Mutating a nanobody against a pyridoxamine 5'-phosphate oxidase N-terminal domain-containing protein

The target, from Bacteria candidate phyla and possibly one domain of the full protein: MDQKVLEFLRKERVCSLTTLLKDGTPHSAAMHFSHLGSPLAFYFSADKAGSKCEDLLDGIPKKAAVVVGFSEEEWITLQMEGKIQVVSDPQAVAEIKKIHYVKNPSSKEFESDPGTIFLEFTPTWWRYTDFNINPPTIVSSKNG

The starting binder, a 112-residue nanobody (VHH): EVQLVESGGGLVQAGGSLRLSCVASGIDIEYRLMAWYRQPPGNERDWVATIYDELTDYADSVKGRFTVSRDNAKNTLYLQMNSLEPEDTATYYCWDLGENIWGQGTLVTVSS

The site on the target combines helical residues (R10, Q91, A92, A94, E95, I96, K98, I99 and V102), strand residues (L36 and Y43) and loop residues (G37, S38, P39 and D89). Numbering runs sequentially along each chain and does not follow an antibody scheme. All structures and binding effects here are computed, not measured. Each trial mutates the best design so far, called the reference. At first this is the starting nanobody, which has no reliably predicted position on the target.

1. Should Y31G be made, recognition of the target is predicted to stay about the same. The mutation removes an aromatic side chain from CDR1 and allows the backbone more freedom. Neither version docks convincingly, so there are no dependable contacts to explain why so large a chemical change matters so little. The reference keeps Y31.

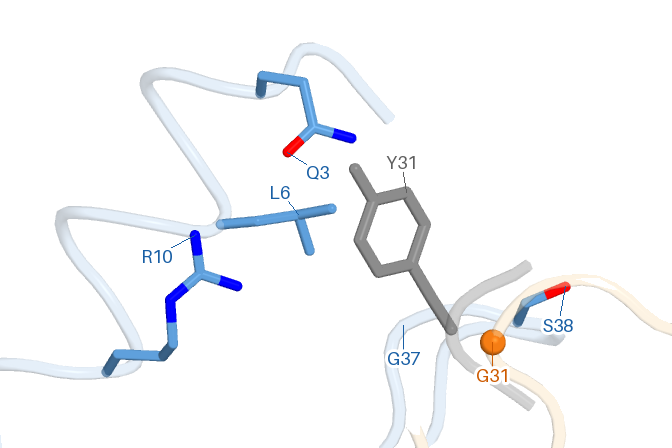
Y31G near target Q3, L6, R10, G37 and S38, with the old side chain in gray, the new one in orange and target residues in blue. The close-ups each come from a single predicted structure, whose polar contacts are dashed; the description keeps to bonds found in a majority of the models.

2. For L33H, predicted affinity goes down. A hydrophobic CDR1 side chain becomes a more polar ring, which generally needs hydrogen-bond partners if it is buried. That could be the cost, but with both poses uncertain it is only a guess. L33 stays.

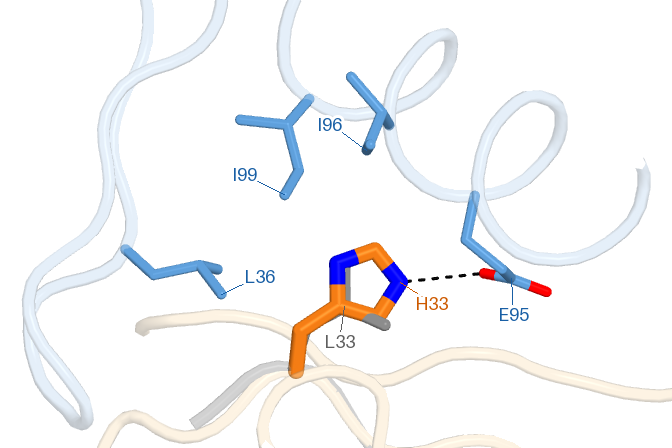
L33H with target L36, E95, I96 and I99.

3. T50I+L97P on the target: a probable impairment of modelled binding. CDR2 loses a hydroxyl group, while CDR3 trades leucine for a proline that restricts the backbone. No trustworthy pose emerges, and the effects of the two mutations cannot be separated. Neither is kept.

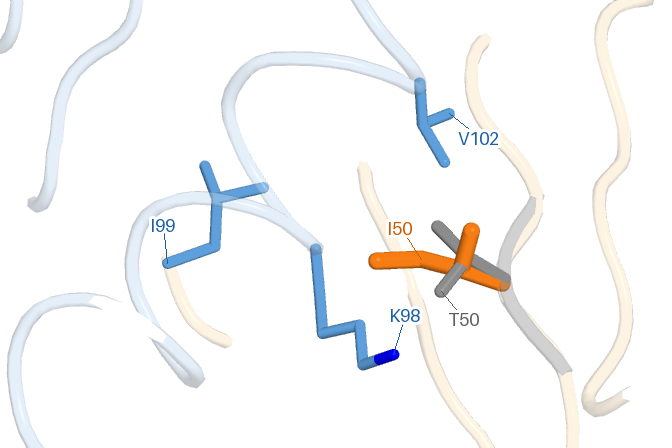
T50I with target K98, I99 and V102, the old binder laid onto the new pose.

4. With Y52L, recognition is expected to deteriorate. Leucine keeps this CDR2 position hydrophobic but gives up the flat ring and hydroxyl of tyrosine. Either feature might matter, though the placement of the binder is too uncertain to say. The reference retains Y52.

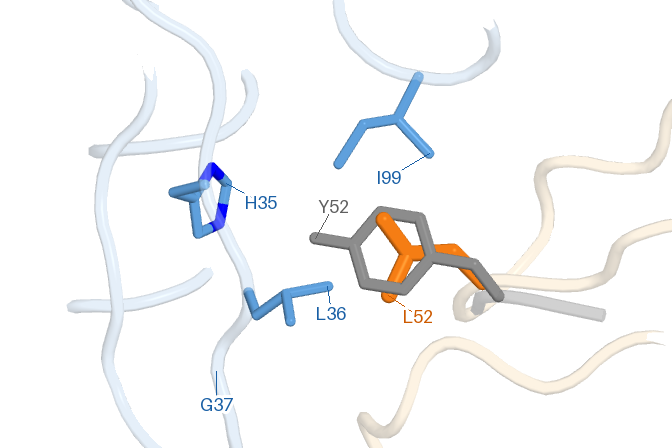
Y52L beside target H35, L36, G37 and I99.

5. D53W is flagged for lower predicted affinity. A small acidic residue in CDR2 becomes the largest aromatic one. The added hydrophobic surface does not settle the nanobody into a clear binding mode, and no reliable contact accounts for the decline. The mutation is dropped.

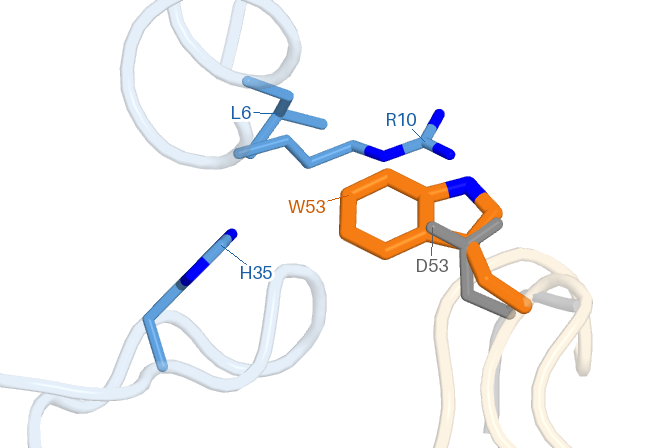
D53W with target L6, R10 and H35.

6. T50N+Y52N: a likely setback for predicted binding. Both CDR2 positions become small polar amides, and the pose remains unresolved. As in trial 4, a design without the Y52 ring fares worse, but here the change at position 50 could equally be responsible. The starting design remains the reference.

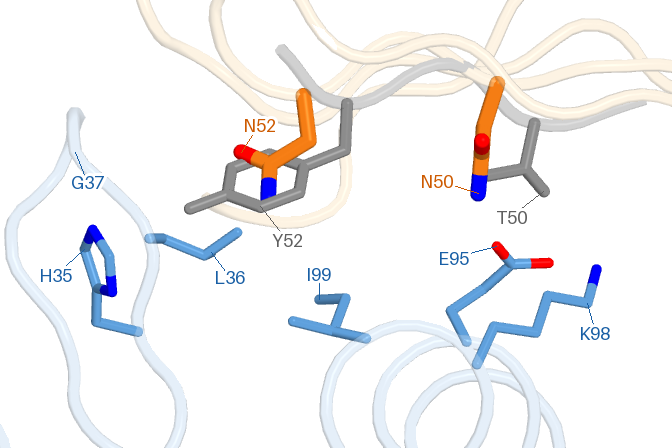
T50N+Y52N among target H35, L36, G37, E95, K98 and I99.

7. If G98R is introduced, modelled recognition weakens. This CDR3 position goes from having no side chain to carrying a long, positively charged one. Bulk, charge or lost backbone freedom could each be at fault, and without a credible pose they cannot be told apart. Arginine is not carried forward.

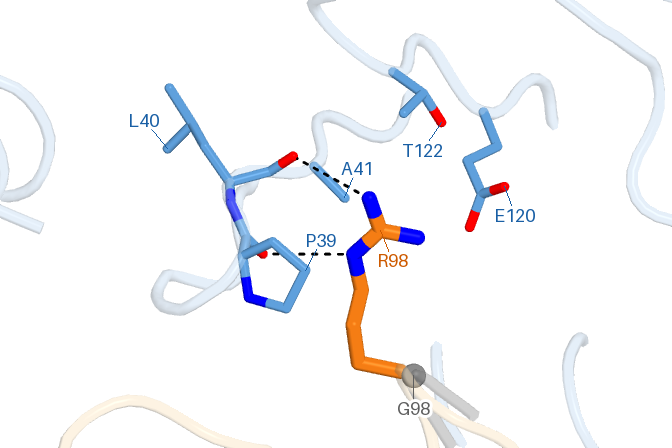
G98R near target P39, L40, A41, E120 and T122.

8. For G98A, predicted affinity goes up. The nanobody, previously unplaced, now takes a well-defined pose in which its A98 rests against target P39. A methyl group suits the nonpolar ring of proline, and alanine may also steady CDR3. Since arginine at the same position fares worse, the benefit seems to depend on the replacement being small or uncharged. The G98A design becomes the reference.

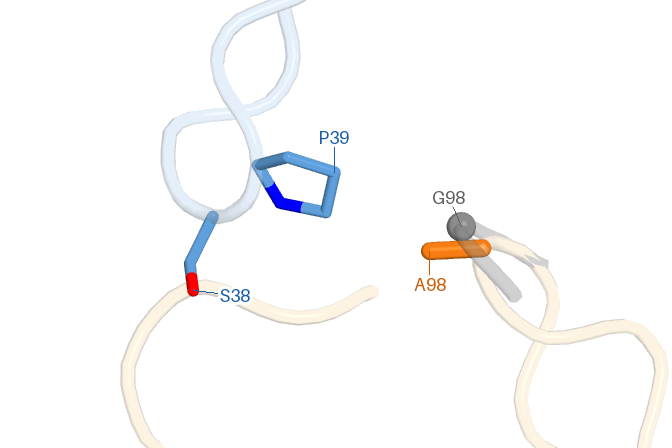
G98A beside target S38 and P39.

9. L33F on the target: a large predicted impairment. In the reference, binder L33 nestles against target L36 and E95, where strand and helix meet. With phenylalanine, the defined pose is lost. Histidine is also unfavorable here in trial 2, which suggests that this spot accommodates a branched aliphatic side chain better than a rigid ring, even a hydrophobic one. L33 is retained.

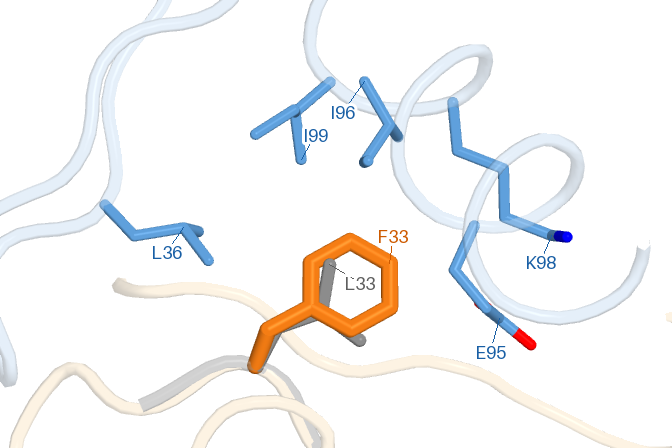
L33F with target L36, E95, I96, K98 and I99, the variant laid onto the earlier design's pose.

10. Should D57S+L97N be made, recognition is predicted to deteriorate sharply. Beforehand, binder D57 in CDR2 only grazes target K98, while binder L97 in CDR3 lies against target A92. Afterwards the nanobody cannot be placed with confidence. Losing the hydrophobic contact at L97 is a plausible cause, but this pair alone cannot establish that. Both mutations are discarded.

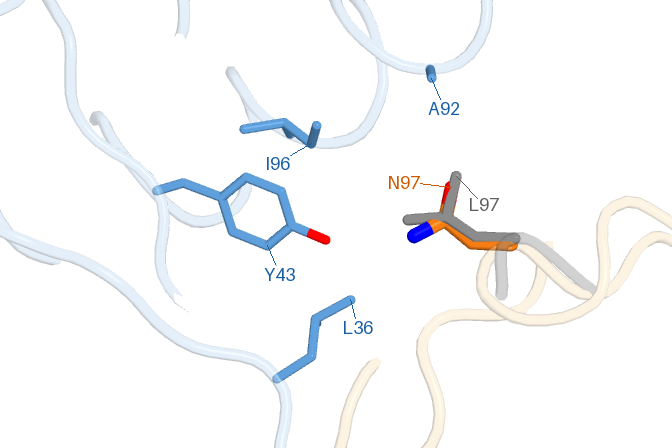
L97N with target L36, Y43, A92 and I96, the variant superimposed on the earlier design's pose.

11. L55F+D57L registers a rise in predicted affinity. In CDR2, binder L55 originally touches target I99 and V102, whereas F55 has no lasting contact with the target. Position 57 goes the other way: aspartate only brushes target K98, but leucine sits against both K98 and V102. The hydrocarbon stretch of a lysine can partner a leucine, which may be worth more than a glancing approach between opposite charges. The interface also shifts elsewhere. Binder E30 gains a backbone hydrogen bond to target S38, and binder framework residue Y37 gains a hydrogen bond to target Q91 and packing against target E95. Meanwhile, binder Y31 loses its contacts with target L6 and G37 and its backbone-to-backbone hydrogen bond with target S38. Neither mutation is tested alone, so the gain belongs to the pair, and both join G98A in the reference.

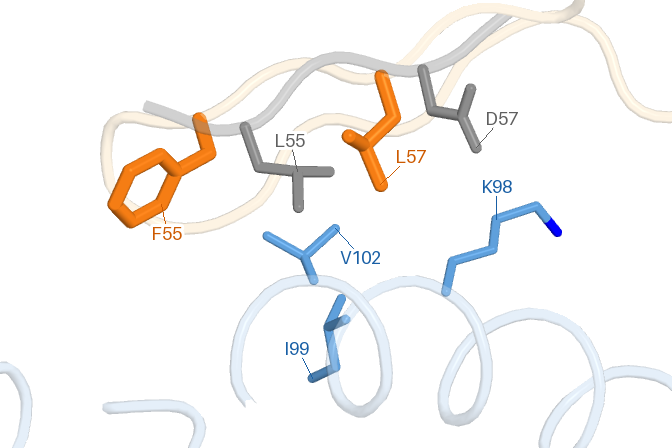
L55F+D57L with target K98, I99 and V102.

12. W95Y: a probable heavy loss of modelled binding. Tyrosine at this CDR3 position still meets target Q91 and E95, as tryptophan does, but the backbone hydrogen bond from binder E30 to target S38 disappears. The smaller ring may cover the helix less fully and let the nanobody shift, although the contacts only partly explain a drop of this size. The reference keeps W95.

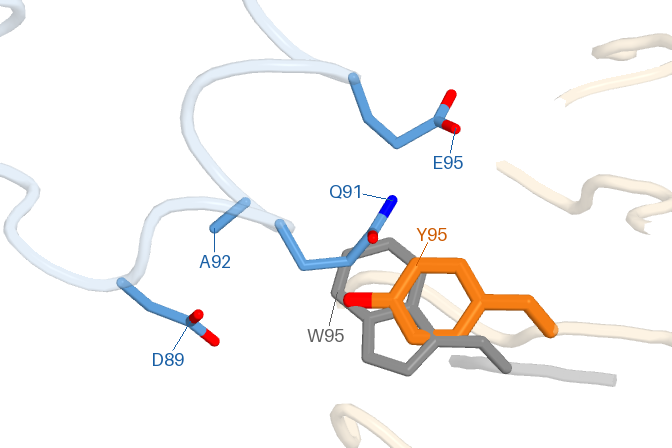
W95Y against target D89, Q91, A92 and E95.

13. If L97N is made by itself, recognition is expected to fall steeply. The contact between binder L97 and target A92 gives way to an uncertain pose. Asparagine is close to leucine in size, but its amide is a poor partner for the methyl group of alanine, so polarity is the likely problem. This supports the suspicion raised in trial 10, without showing that D57S is harmless. L97 stays.

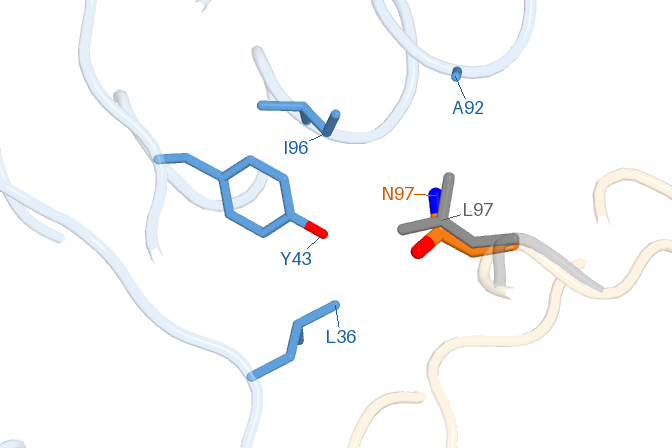
L97N near target L36, Y43, A92 and I96, the variant overlaid on the earlier design's pose.

14. For Y31F, predicted affinity is essentially flat. Both rings merely skim target Q3 and S38, so the tyrosine hydroxyl appears to contribute little in this pose. Glycine is similarly neutral in trial 1, consistent with a tolerant position in CDR1. The reference is unchanged.

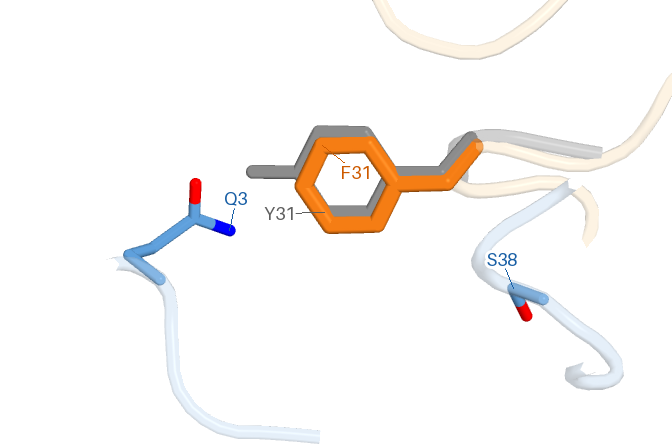
Y31F beside target Q3 and S38.

15. N100K on the target: a large predicted improvement. Binder N100 in CDR3 forms a hydrogen bond with target D89, and K100 instead lies against that same residue. Placing a positive charge near an aspartate plausibly outweighs the lost hydrogen bond. That is an inference from chemistry, since the modelled contact is packing and not a defined salt bridge. N100K is carried into the reference.

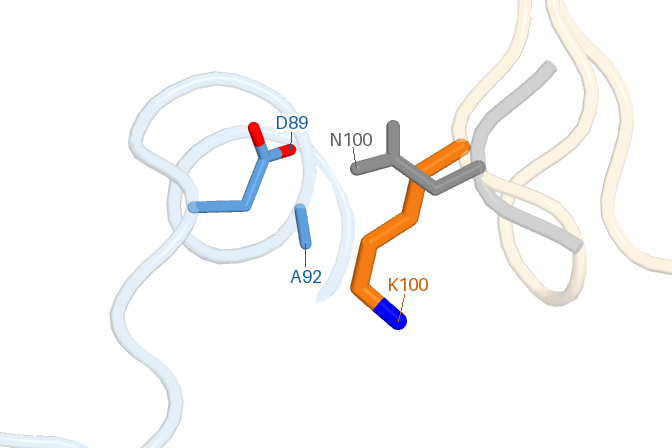
N100K with target D89 and A92.

The best design overall is L55F+D57L+G98A+N100K. It has a confidently modelled interface and is predicted to bind far better than the starting nanobody.

Its sequence: EVQLVESGGGLVQAGGSLRLSCVASGIDIEYRLMAWYRQPPGNERDWVATIYDEFTLYADSVKGRFTVSRDNAKNTLYLQMNSLEPEDTATYYCWDLAEKIWGQGTLVTVSS

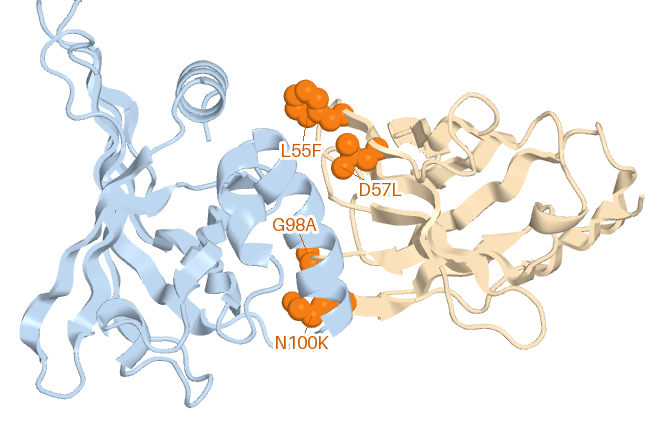
The whole final complex, with the target in pale blue, the binder in pale orange and the side chains that differ from the start as orange spheres.

So what does this target want from a binder? The predictions favor broad coverage of its helical surface from Q91 to V102, mostly by aromatic and aliphatic side chains. At one end, binder W95 covers target Q91, A92 and E95, binder L97 meets target A92, and binder W102 meets target Q91. At the other, binder L57 lies on target K98 and V102, with framework W47 also against that lysine. Between them, binder L33 and Y52 both reach target L36 and I99. The strongest evidence for keeping a side chain is for leucine at 33 and 97 and tryptophan at 95. Leucine at 57 is supported only together with F55.

Polar groups complete the modelled fit. Binder Y37 hydrogen-bonds to target Q91 and E95, binder T50 does so to target E95, and binder E30 has a backbone hydrogen bond to target S38, though no trial isolates the value of these bonds. In CDR3, the predictions favor a small nonpolar residue at 98, facing target P39, and a lysine at 100, next to target D89.

On the binder, they disfavor histidine or phenylalanine at 33, a smaller ring at 95, a polar amide at 97 and arginine at 98. Replacing Y52 with leucine or D53 with tryptophan also looks unfavorable, though those results come from designs with uncertain poses. Binder position 31 appears to matter little, with neither replacement changing predicted binding appreciably.